Side-chain swaps in a minibinder for a thioredoxin-like protein

Our starting design is a helical minibinder of 90 residues that lays its first helix against a thioredoxin-like fold domain-containing protein from Methylobacteriaceae. Every structure and binding outcome here is a computed prediction, not a measurement.

The target: MRIDRRSFIAAAGLALACPRAAFALDIAATGSSLPDKAMGTGAQTLYVYMSMGCPSCAEFHRKTIAEVRRVLADAGRLRIVYREFPLDGRSYAAAMLARQAGDRYFEALDLLFAEQAFWMQAKDSGSAFRTLAARLGLPPGIVGTVATDRPLFDGIAAIRKHAITLGVSGTPTLFVQGEMYEGGLPAPVLISRFG

The starting binder: DDDAGDVVLNVYIIRMILDDEPEDDDELEEAMRYFFGESGEPEDVLERIENVYDETKENADPGDENAQRFLEDLADLIERVRRVIRRNRQ

Folding the sequences together gives this model.
């Protein structure tokens, strides 16, 4: 992890012991002006940090989250929040494209994860993303528009930077009731924890 | 046709490096290796930044302030990468 020069001289006179309530608030905050993307409803929230180019994230989404959503989230017992933590340029591009799908964000994720090898291995990534954008019904030219959308890029980068302050260093990473789990957790474990 | 010519991809990688805000030449070289991976040698990175610069300049309207600001960031980055290359040859 790279240390930012802005890691500063501590403000004088602050001896704030960080209670668990303060850390829970840090987890709940996206760190960005971009809204959370969530499935389901409920009093408890599962936070999923992922990179769209990460094969483990694609599998986790397709298998584990699909089951957790069916058993808990669709029943109103869990809110599942996805947070972008792109590990590479193509993953940034995919994340930004998915955000342009608006209310169809998770439909876009389904397609992007299903076609991960296609766009991750394409020699012409612009062409690959244009193909996928067309399948999502997004406007002609959207790939070029997204590539120049600095506010959207900065918004996703802010989510990623906040996640680093929480200790996220890879994907998928979960926050479950204030505890961090690298590499995900099996569906039965998640259902037991929230069920 | 290869990764050196994939301007769209390289825009995102360059923005990641700029966002990382490497403070000195050592941090910049590390960021280039991290974000460009196998293509992260300073000479390879310079070629990719120069291609993005040329494409941006050729295609941008002169009044597009976001594009002009990006060109300034690229010019600064080009000079920084050239400095890393000169240092490494000594």
């Amino acid at each position: 992890m790279r240390i930012d020069r802005r890691s500063f001289i501590a403000a004088a006179g602050l001896a704030l012991a960080c209670p668990r309530a303060a850390f829970a608030l840090d987890i709940a905050a996206t760190g960005s002006s971009l809204p959370d993307k969530a499935m389901g409803t409920g009093a408890q929230t599962l936070y999923v940090y992922m990179s769209m180019g990460c094969p483990s994230c694609a599998e986790f989404h397709r298998k584990t989250i699909a089951e957790v959503r069916r058993v808990l989230a669709d029943a109103g017992r869990l809110r599942i929040v996805y947070r972008e933590f792109p590990l590479d340029g193509r993953s940034y591009a995919a994340a930004m494209l998915a955000r342009q799908a608006g209310d169809r964000y998770f439909e876009a994720l389904d397609l992007l994860f299903a076609e991960q090898a296609f766009w991750m291995q394409a020699k012409d990534s612009g062409s690959a993303f244009r193909t996928l954008a067309a399948r999502l019904g997004l406007p002609p030219g959207i790939v070029g528009t997204v590539a120049t959308d600095r506010p959207l890029f900065d918004g996703i980068a802010a989510i990623r930077k906040h996640a680093i302050t929480l200790g996220v260093s890879g994907t998928p990473t979960l926050f479950v009731q204030g505890e961090m789990y690298e590499g995900g957790l099996p569906a039965p474990v998640l259902i037991s924890r929230f069920g | 046709d290869d990764d050196a010519g994939d301007v769209v991809l390289n825009v995102y990688i360059i923005r990641m490096i700029l966002d990382d805000e490497p403070e000195d030449d050592d941090e910049l070289e590390e960021a280039m290796r991290y974000f460009f991976g196998e293509s992260g040698e300073p000479e390879d990175v310079l070629e990719r930044i120069e291609n993005v610069y040329d494409e941006t300049k050729e295609n941008a309207d002169p009044g597009d302030e976001n594009a002009q600001r990006f060109l300034e960031d690229l010019a600064d980055l080009i000079e920084r990468v050239r400095r890393v290359i000169r240092r490494n040859r000594q």

Along that helix, the binder's Val8, Leu9, Tyr12 and Met16 cover a mostly helical target surface that includes Gly89, Tyr92, Met96, Gly126, Ala147 and Phe153. Salt bridges flank this patch, joining binder Asp6 to target Arg90 and binder Asp19 to target Lys161. Each design is made from the best so far, which we call the baseline, and compared with it.

Does Ile13→Leu weaken the binder's interaction with the target?

Result: Yes, the predicted interaction weakens, so Ile13 stays. This first-helix residue only grazes target Gly89, and the leucine design cannot be placed reliably. So faint a contact does little to explain the loss.

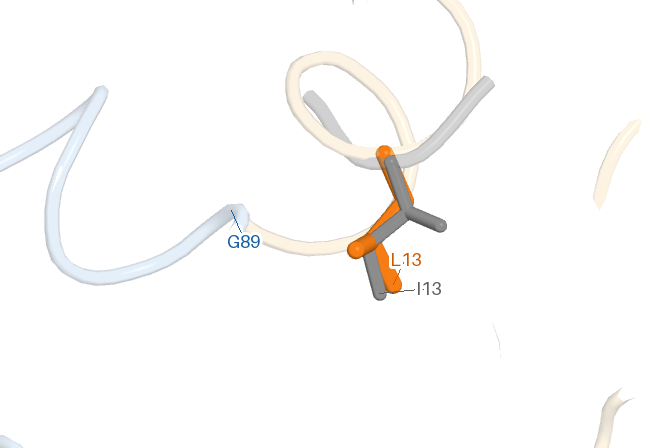
Ile13→Leu beside target Gly89, with the old side chain gray, the new one orange and the target residue blue. Each close-up shows one of several predicted models, with close polar atoms joined by dashes; only those that persist from model to model count as bonds in the text.

Should we worry that Tyr12→Ala might wreck binding?

Result: Yes, binding is predicted to worsen greatly. Tyrosine rests against target Gly89, Tyr92, Ala93, Met96 and Ala147, and hydrogen-bonds to the Ala147 backbone. Alanine yields no dependable complex, probably because a lone methyl group leaves this broad patch uncovered.

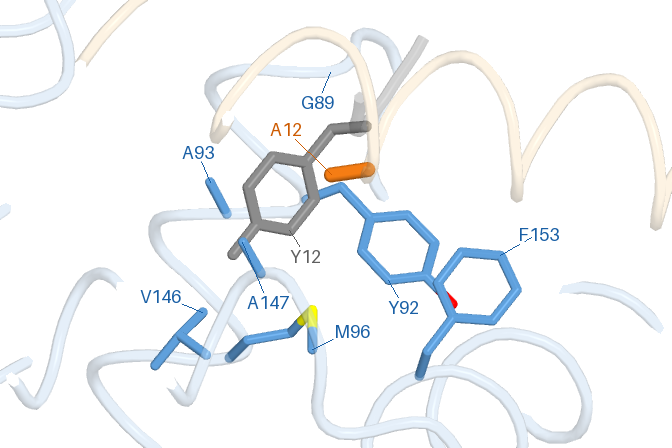
Tyr12→Ala among target Gly89, Tyr92, Ala93, Met96 and Ala147.

Which binds more strongly, Asp19→Glu or the baseline?

Result: The baseline is predicted to bind more strongly. Binder Asp19 pairs with target Lys161 while lying near the target's negative Asp154. Glutamate keeps the charge but adds a carbon, which may suit that spacing less well, though its position is too uncertain to tell.

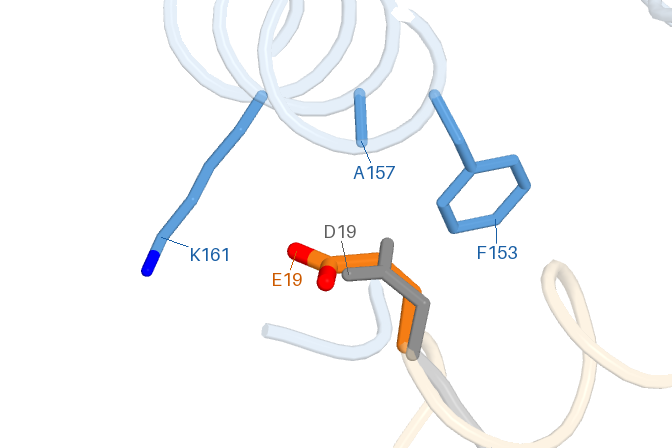
Asp19→Glu with target Phe153, Ala157 and Lys161.

Does Ala31→Trp, in the second helix, loosen the binder's hold?

Result: Yes, the modelled hold is far weaker. Ala31 has no lasting contact with the target, yet the tryptophan design finds no convincing placement. The bulky ring may disturb the binder's own packing.

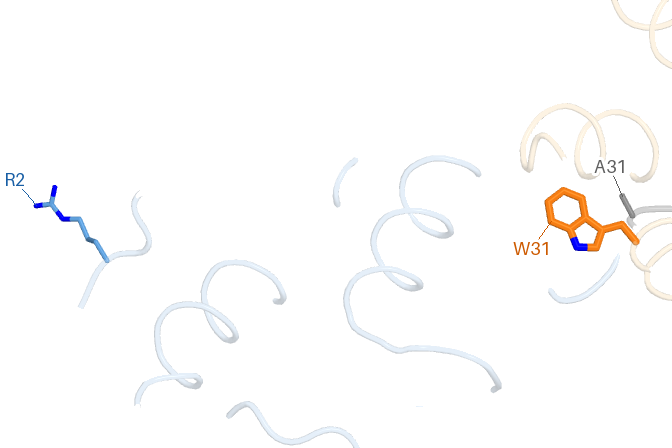
Ala31→Trp with target Arg2.

Is there reason to fear Val8→Glu?

Result: Yes, expected binding drops sharply. Valine sits against target Gly126, where the absence of a side chain allows a close approach. With glutamate the binding arrangement is uncertain, plausibly because a charge is costly to bury there.

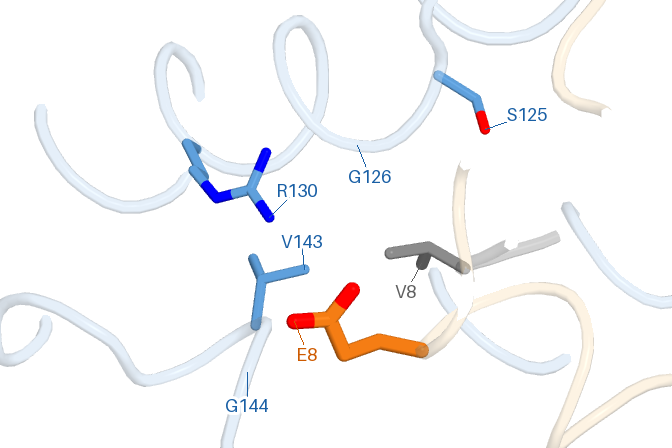
Val8→Glu near target Ser125, Gly126 and Arg130.

How does Glu23→Asp rank against the baseline?

Result: The variant is predicted to be far stronger and becomes the baseline. Neither acid makes steady contact with the target from this loop. Elsewhere, binder Arg15 gains a hydrogen bond to the backbone of target Thr148 and packing against target Arg150. The effect seems indirect, and the contacts do not show how it arises.

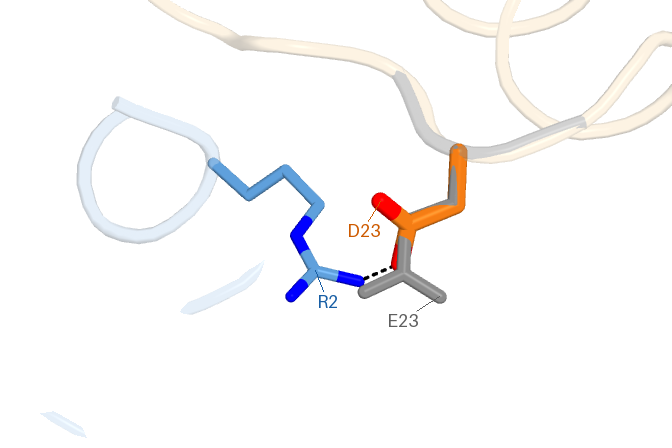
Glu23→Asp with target Arg2, the old binder overlaid on the new pose.

Does Arg15→Met weaken the interaction?

Result: Yes, severely in the prediction, so we keep Arg15. From the first helix it hydrogen-bonds to the backbone of target Ala147 and Thr148 and leans on Thr148, Arg150 and Phe153. Methionine cannot donate those bonds, which may matter in this baseline, and no trustworthy pose emerges.

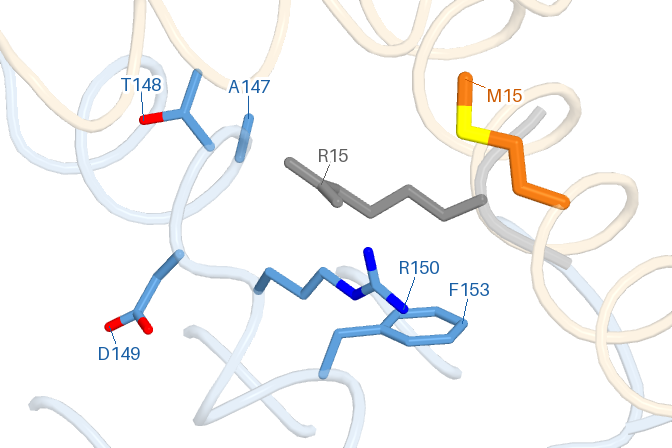
Arg15→Met overlaid on the earlier pose, near target Ala147, Thr148, Arg150 and Phe153.

Should making Asp1→Gln and Asp6→His together worry us?

Result: Yes, binding is predicted to be much worse, with no clear docking position. In the binder's opening loop, Asp1 has no steady partner, whereas Asp6 forms a salt bridge with target Arg90 and hydrogen bonds with target Ser125. Losing Asp6 is the likelier cause, but the swaps are not tested separately.

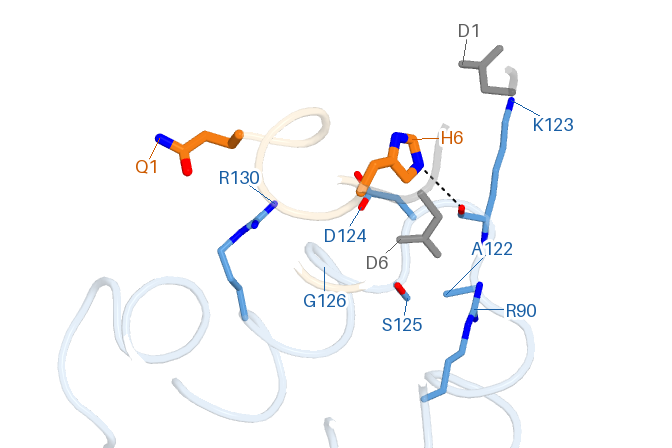
Asp1→Gln and Asp6→His with target Arg90, Lys123, Asp124 and Ser125.

Set Phe35→Val beside the baseline: which holds the target better?

Result: The baseline, by a wide predicted margin. Phe35, in the second helix, makes no sustained target contact, and the valine design cannot be positioned with confidence. The interface offers no explanation, though the ring may support the binder's fold.

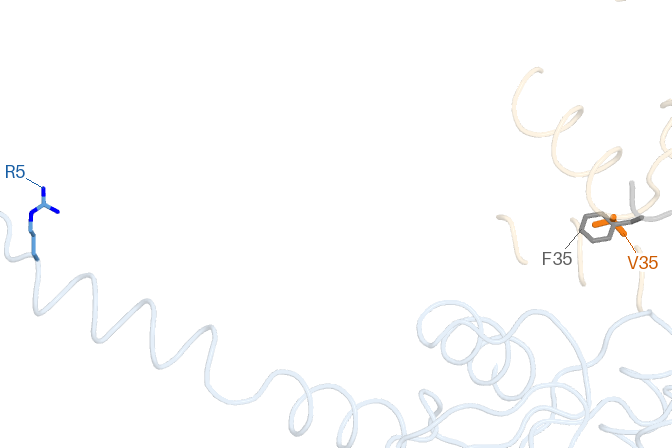
Phe35→Val with target Arg5.

Do Val11→Ser and Tyr12→Met together weaken the interaction?

Result: No, the modelled interaction tightens, and both swaps enter the baseline. Serine touches target Ala147 as valine does. Methionine covers the same patch as tyrosine and also reaches target Val146, while binder Val8 picks up target Phe129. A flexible nonpolar chain may follow this surface better than a rigid ring, but the credit belongs to the pair.

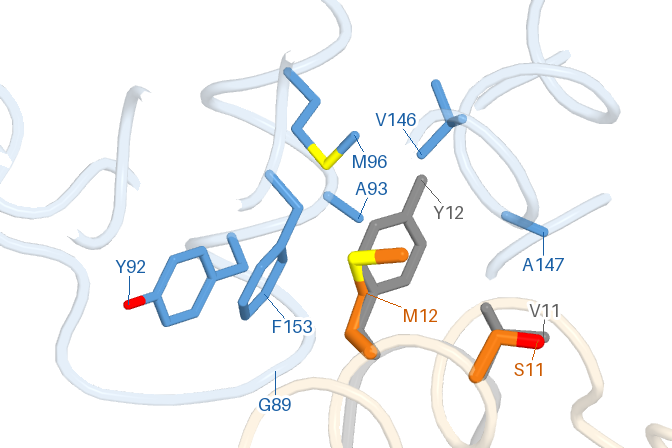
Val11→Ser and Tyr12→Met with target Tyr92, Met96, Val146 and Ala147.

Need we worry about Asp73→Asn, in the fourth helix?

Result: Yes, binding is expected to worsen. Aspartate forms a salt bridge with target Arg150, which neutral asparagine merely brushes. Binder Asn66 gains contact with target Pro151, but binder Asp19 loses its packing against target Phe153, so the missing bridge need not be the cause.

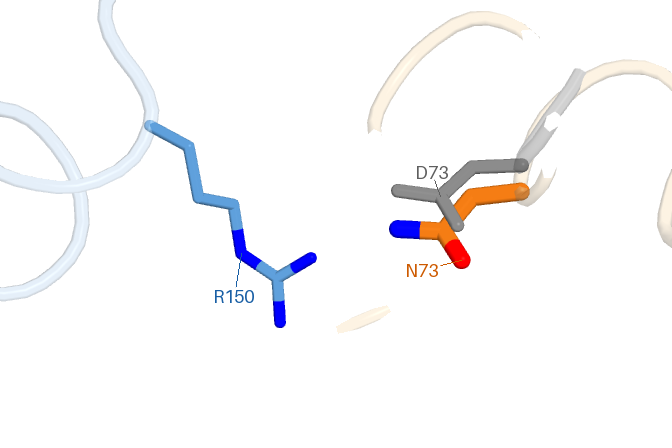
Asp73→Asn beside target Arg150.

On the present baseline, does Asp19→Glu rank above or below?

Result: Below, with the baseline again predicted to bind more strongly. Glutamate keeps the bridge to target Lys161 and remains near Asp154, but lies against target Ala157 instead of Phe153. Binder Met12 trades target Ala147 for Phe153, and binder Asn66 gains target Pro151. The longer acid may nudge the helix out of its preferred seat.

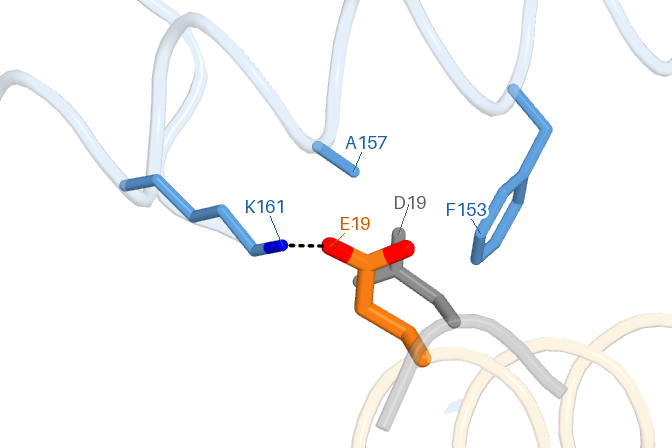
Asp19→Glu beside target Phe153, Ala157 and Lys161.

Does combining Met12→Leu with Asn66→Tyr weaken binding?

Result: Yes, computed binding is far weaker. Leucine meets only target Ala93 and Phe153, giving up most of methionine's patch. In the fourth helix, Asn66 skims target Thr148 and Pro151, whereas tyrosine rests on Arg150. The bridge to target Arg90 passes from binder Asp6 to Asp3, and binder Val8 leaves target Gly126. This suggests a shifted binder, though we cannot blame either swap alone.

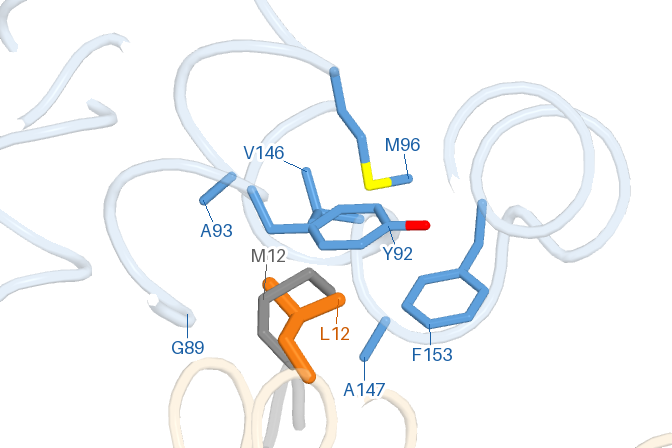
Met12→Leu among target Tyr92, Ala93, Met96 and Phe153.

Should we be concerned about Arg15→Met on the present baseline?

Result: No, it is predicted to enhance binding greatly, and we carry it forward. Methionine gives up arginine's hydrogen bonds but still lies against target Thr148, Arg150 and Phe153, without putting a positive charge beside Arg150. Binder Leu18 now reaches that arginine, and binder Asn66 hydrogen-bonds to target Asp149 and touches Pro151. Recall that the same swap fares far worse alongside Val11 and Tyr12. Only those two positions differ, so Ser11 and Met12 perhaps seat the helix in a way that makes the hydrogen bonds dispensable.

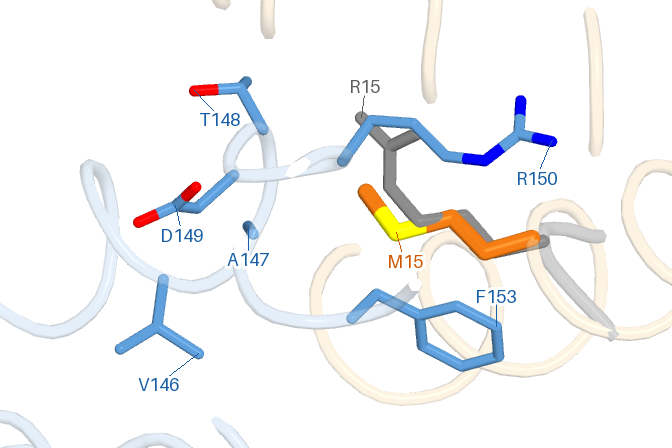
Arg15→Met with target Thr148, Asp149, Arg150 and Phe153.

Which is stronger now, Asp73→Leu or the baseline?

Result: Neither; they look equivalent in the prediction, and Asp73 stays. Leucine replaces the salt bridge to target Arg150 with a glancing contact. Binder Leu18 also leaves Arg150, and binder Asp2 loses its bridge to target Lys123. This baseline apparently can spare those interactions.

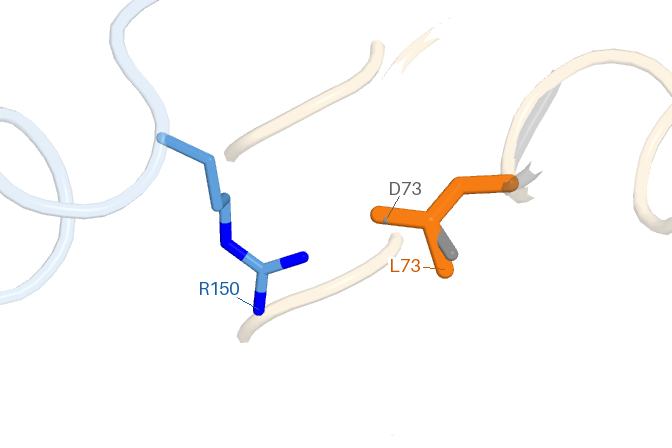
Asp73→Leu beside target Arg150.

Does Asp2→Trp weaken the interaction?

Result: No, the predicted interaction is essentially unaffected, and the baseline stands. In the opening loop, Asp2 lies against target Lys123 and pairs with its charge, while tryptophan only grazes target Arg90 and Lys123. A salt bridge so near the chain's end may contribute little.

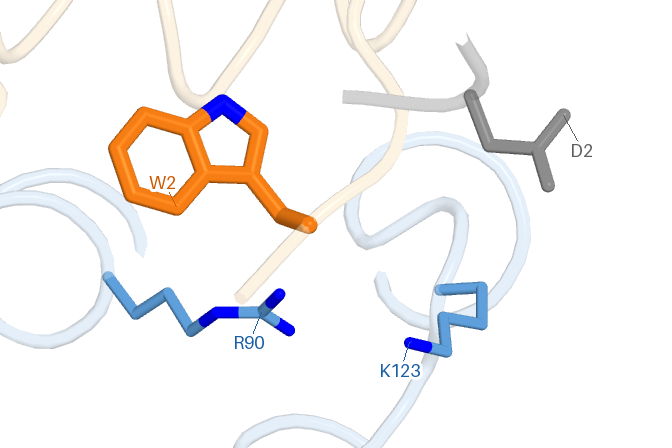
Asp2→Trp with target Arg90 and Lys123, the old binder overlaid on the new pose.

Might Asp2→Ser spoil binding?

Result: No, it seems to leave computed binding alone, and we keep Asp2. Serine loses the bridge to target Lys123 and finds no steady replacement. With large and small side chains both tolerated, this position appears permissive.

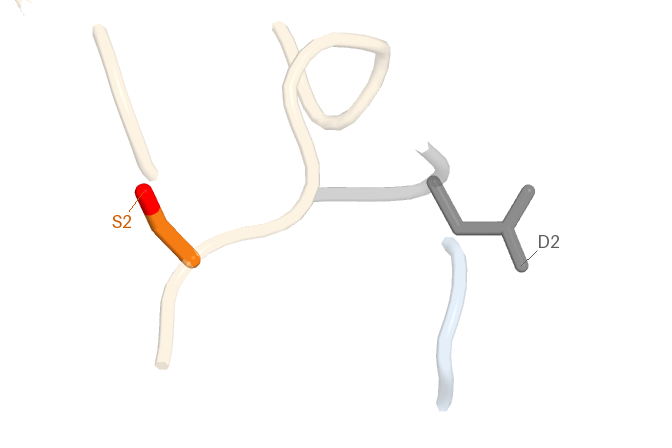
Asp2→Ser, with the old binder overlaid on the new pose.

Rank Ser11→Ile against the baseline: which binds more strongly?

Result: The baseline is predicted to be far stronger. Here Ser11 nestles against target Ala147 and hydrogen-bonds to its backbone, while isoleucine gives no reliable complex. Valine fits in earlier designs without that bond, so isoleucine's extra bulk may matter as well as the lost hydroxyl.

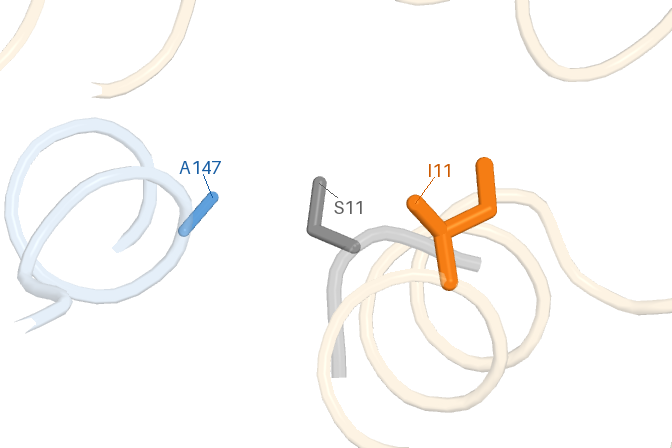
Ser11→Ile overlaid on the earlier pose, beside target Ala147.

The best design overall carries Val11→Ser, Tyr12→Met, Arg15→Met and Glu23→Asp. Its interface is confidently modelled, and it is predicted to bind far better than the start.

Its sequence: DDDAGDVVLNSMIIMMILDDEPDDDDELEEAMRYFFGESGEPEDVLERIENVYDETKENADPGDENAQRFLEDLADLIERVRRVIRRNRQ

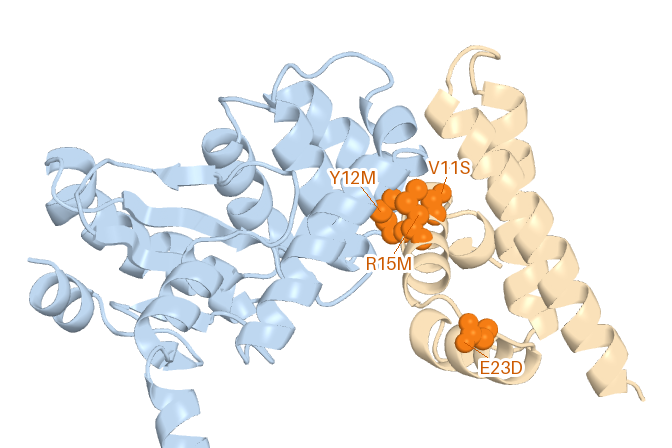
The whole final complex, with the target pale blue, the binder pale orange and side chains that differ from the start as orange spheres.

So what does this target want? The predictions favor a closely fitted first helix with a largely nonpolar face. Binder Val8 covers target Gly126, Leu9 and Met16 add packing, and Met12 spreads across the target patch around Tyr92, Met96 and Val146. They favor small, polar Ser11 together with Met12 and, in that company, uncharged Met15 beside target Arg150 and Phe153.

Around that face, they favor acids at binder positions 6 and 19, facing target Arg90 and Lys161, with aspartate preferred to glutamate at 19 and also at 23, outside the interface. The binder's fourth helix adds contacts through Asn66, Ala67 and Phe70, while its salt bridges from positions 2 and 73 look optional in the best design.

The predictions argue against a negative charge at binder position 8, isoleucine at 11, alanine at 12 and leucine at 13. They also disfavor tryptophan at 31 and valine at 35, a reminder that a residue with no steady target contact is not necessarily free to change.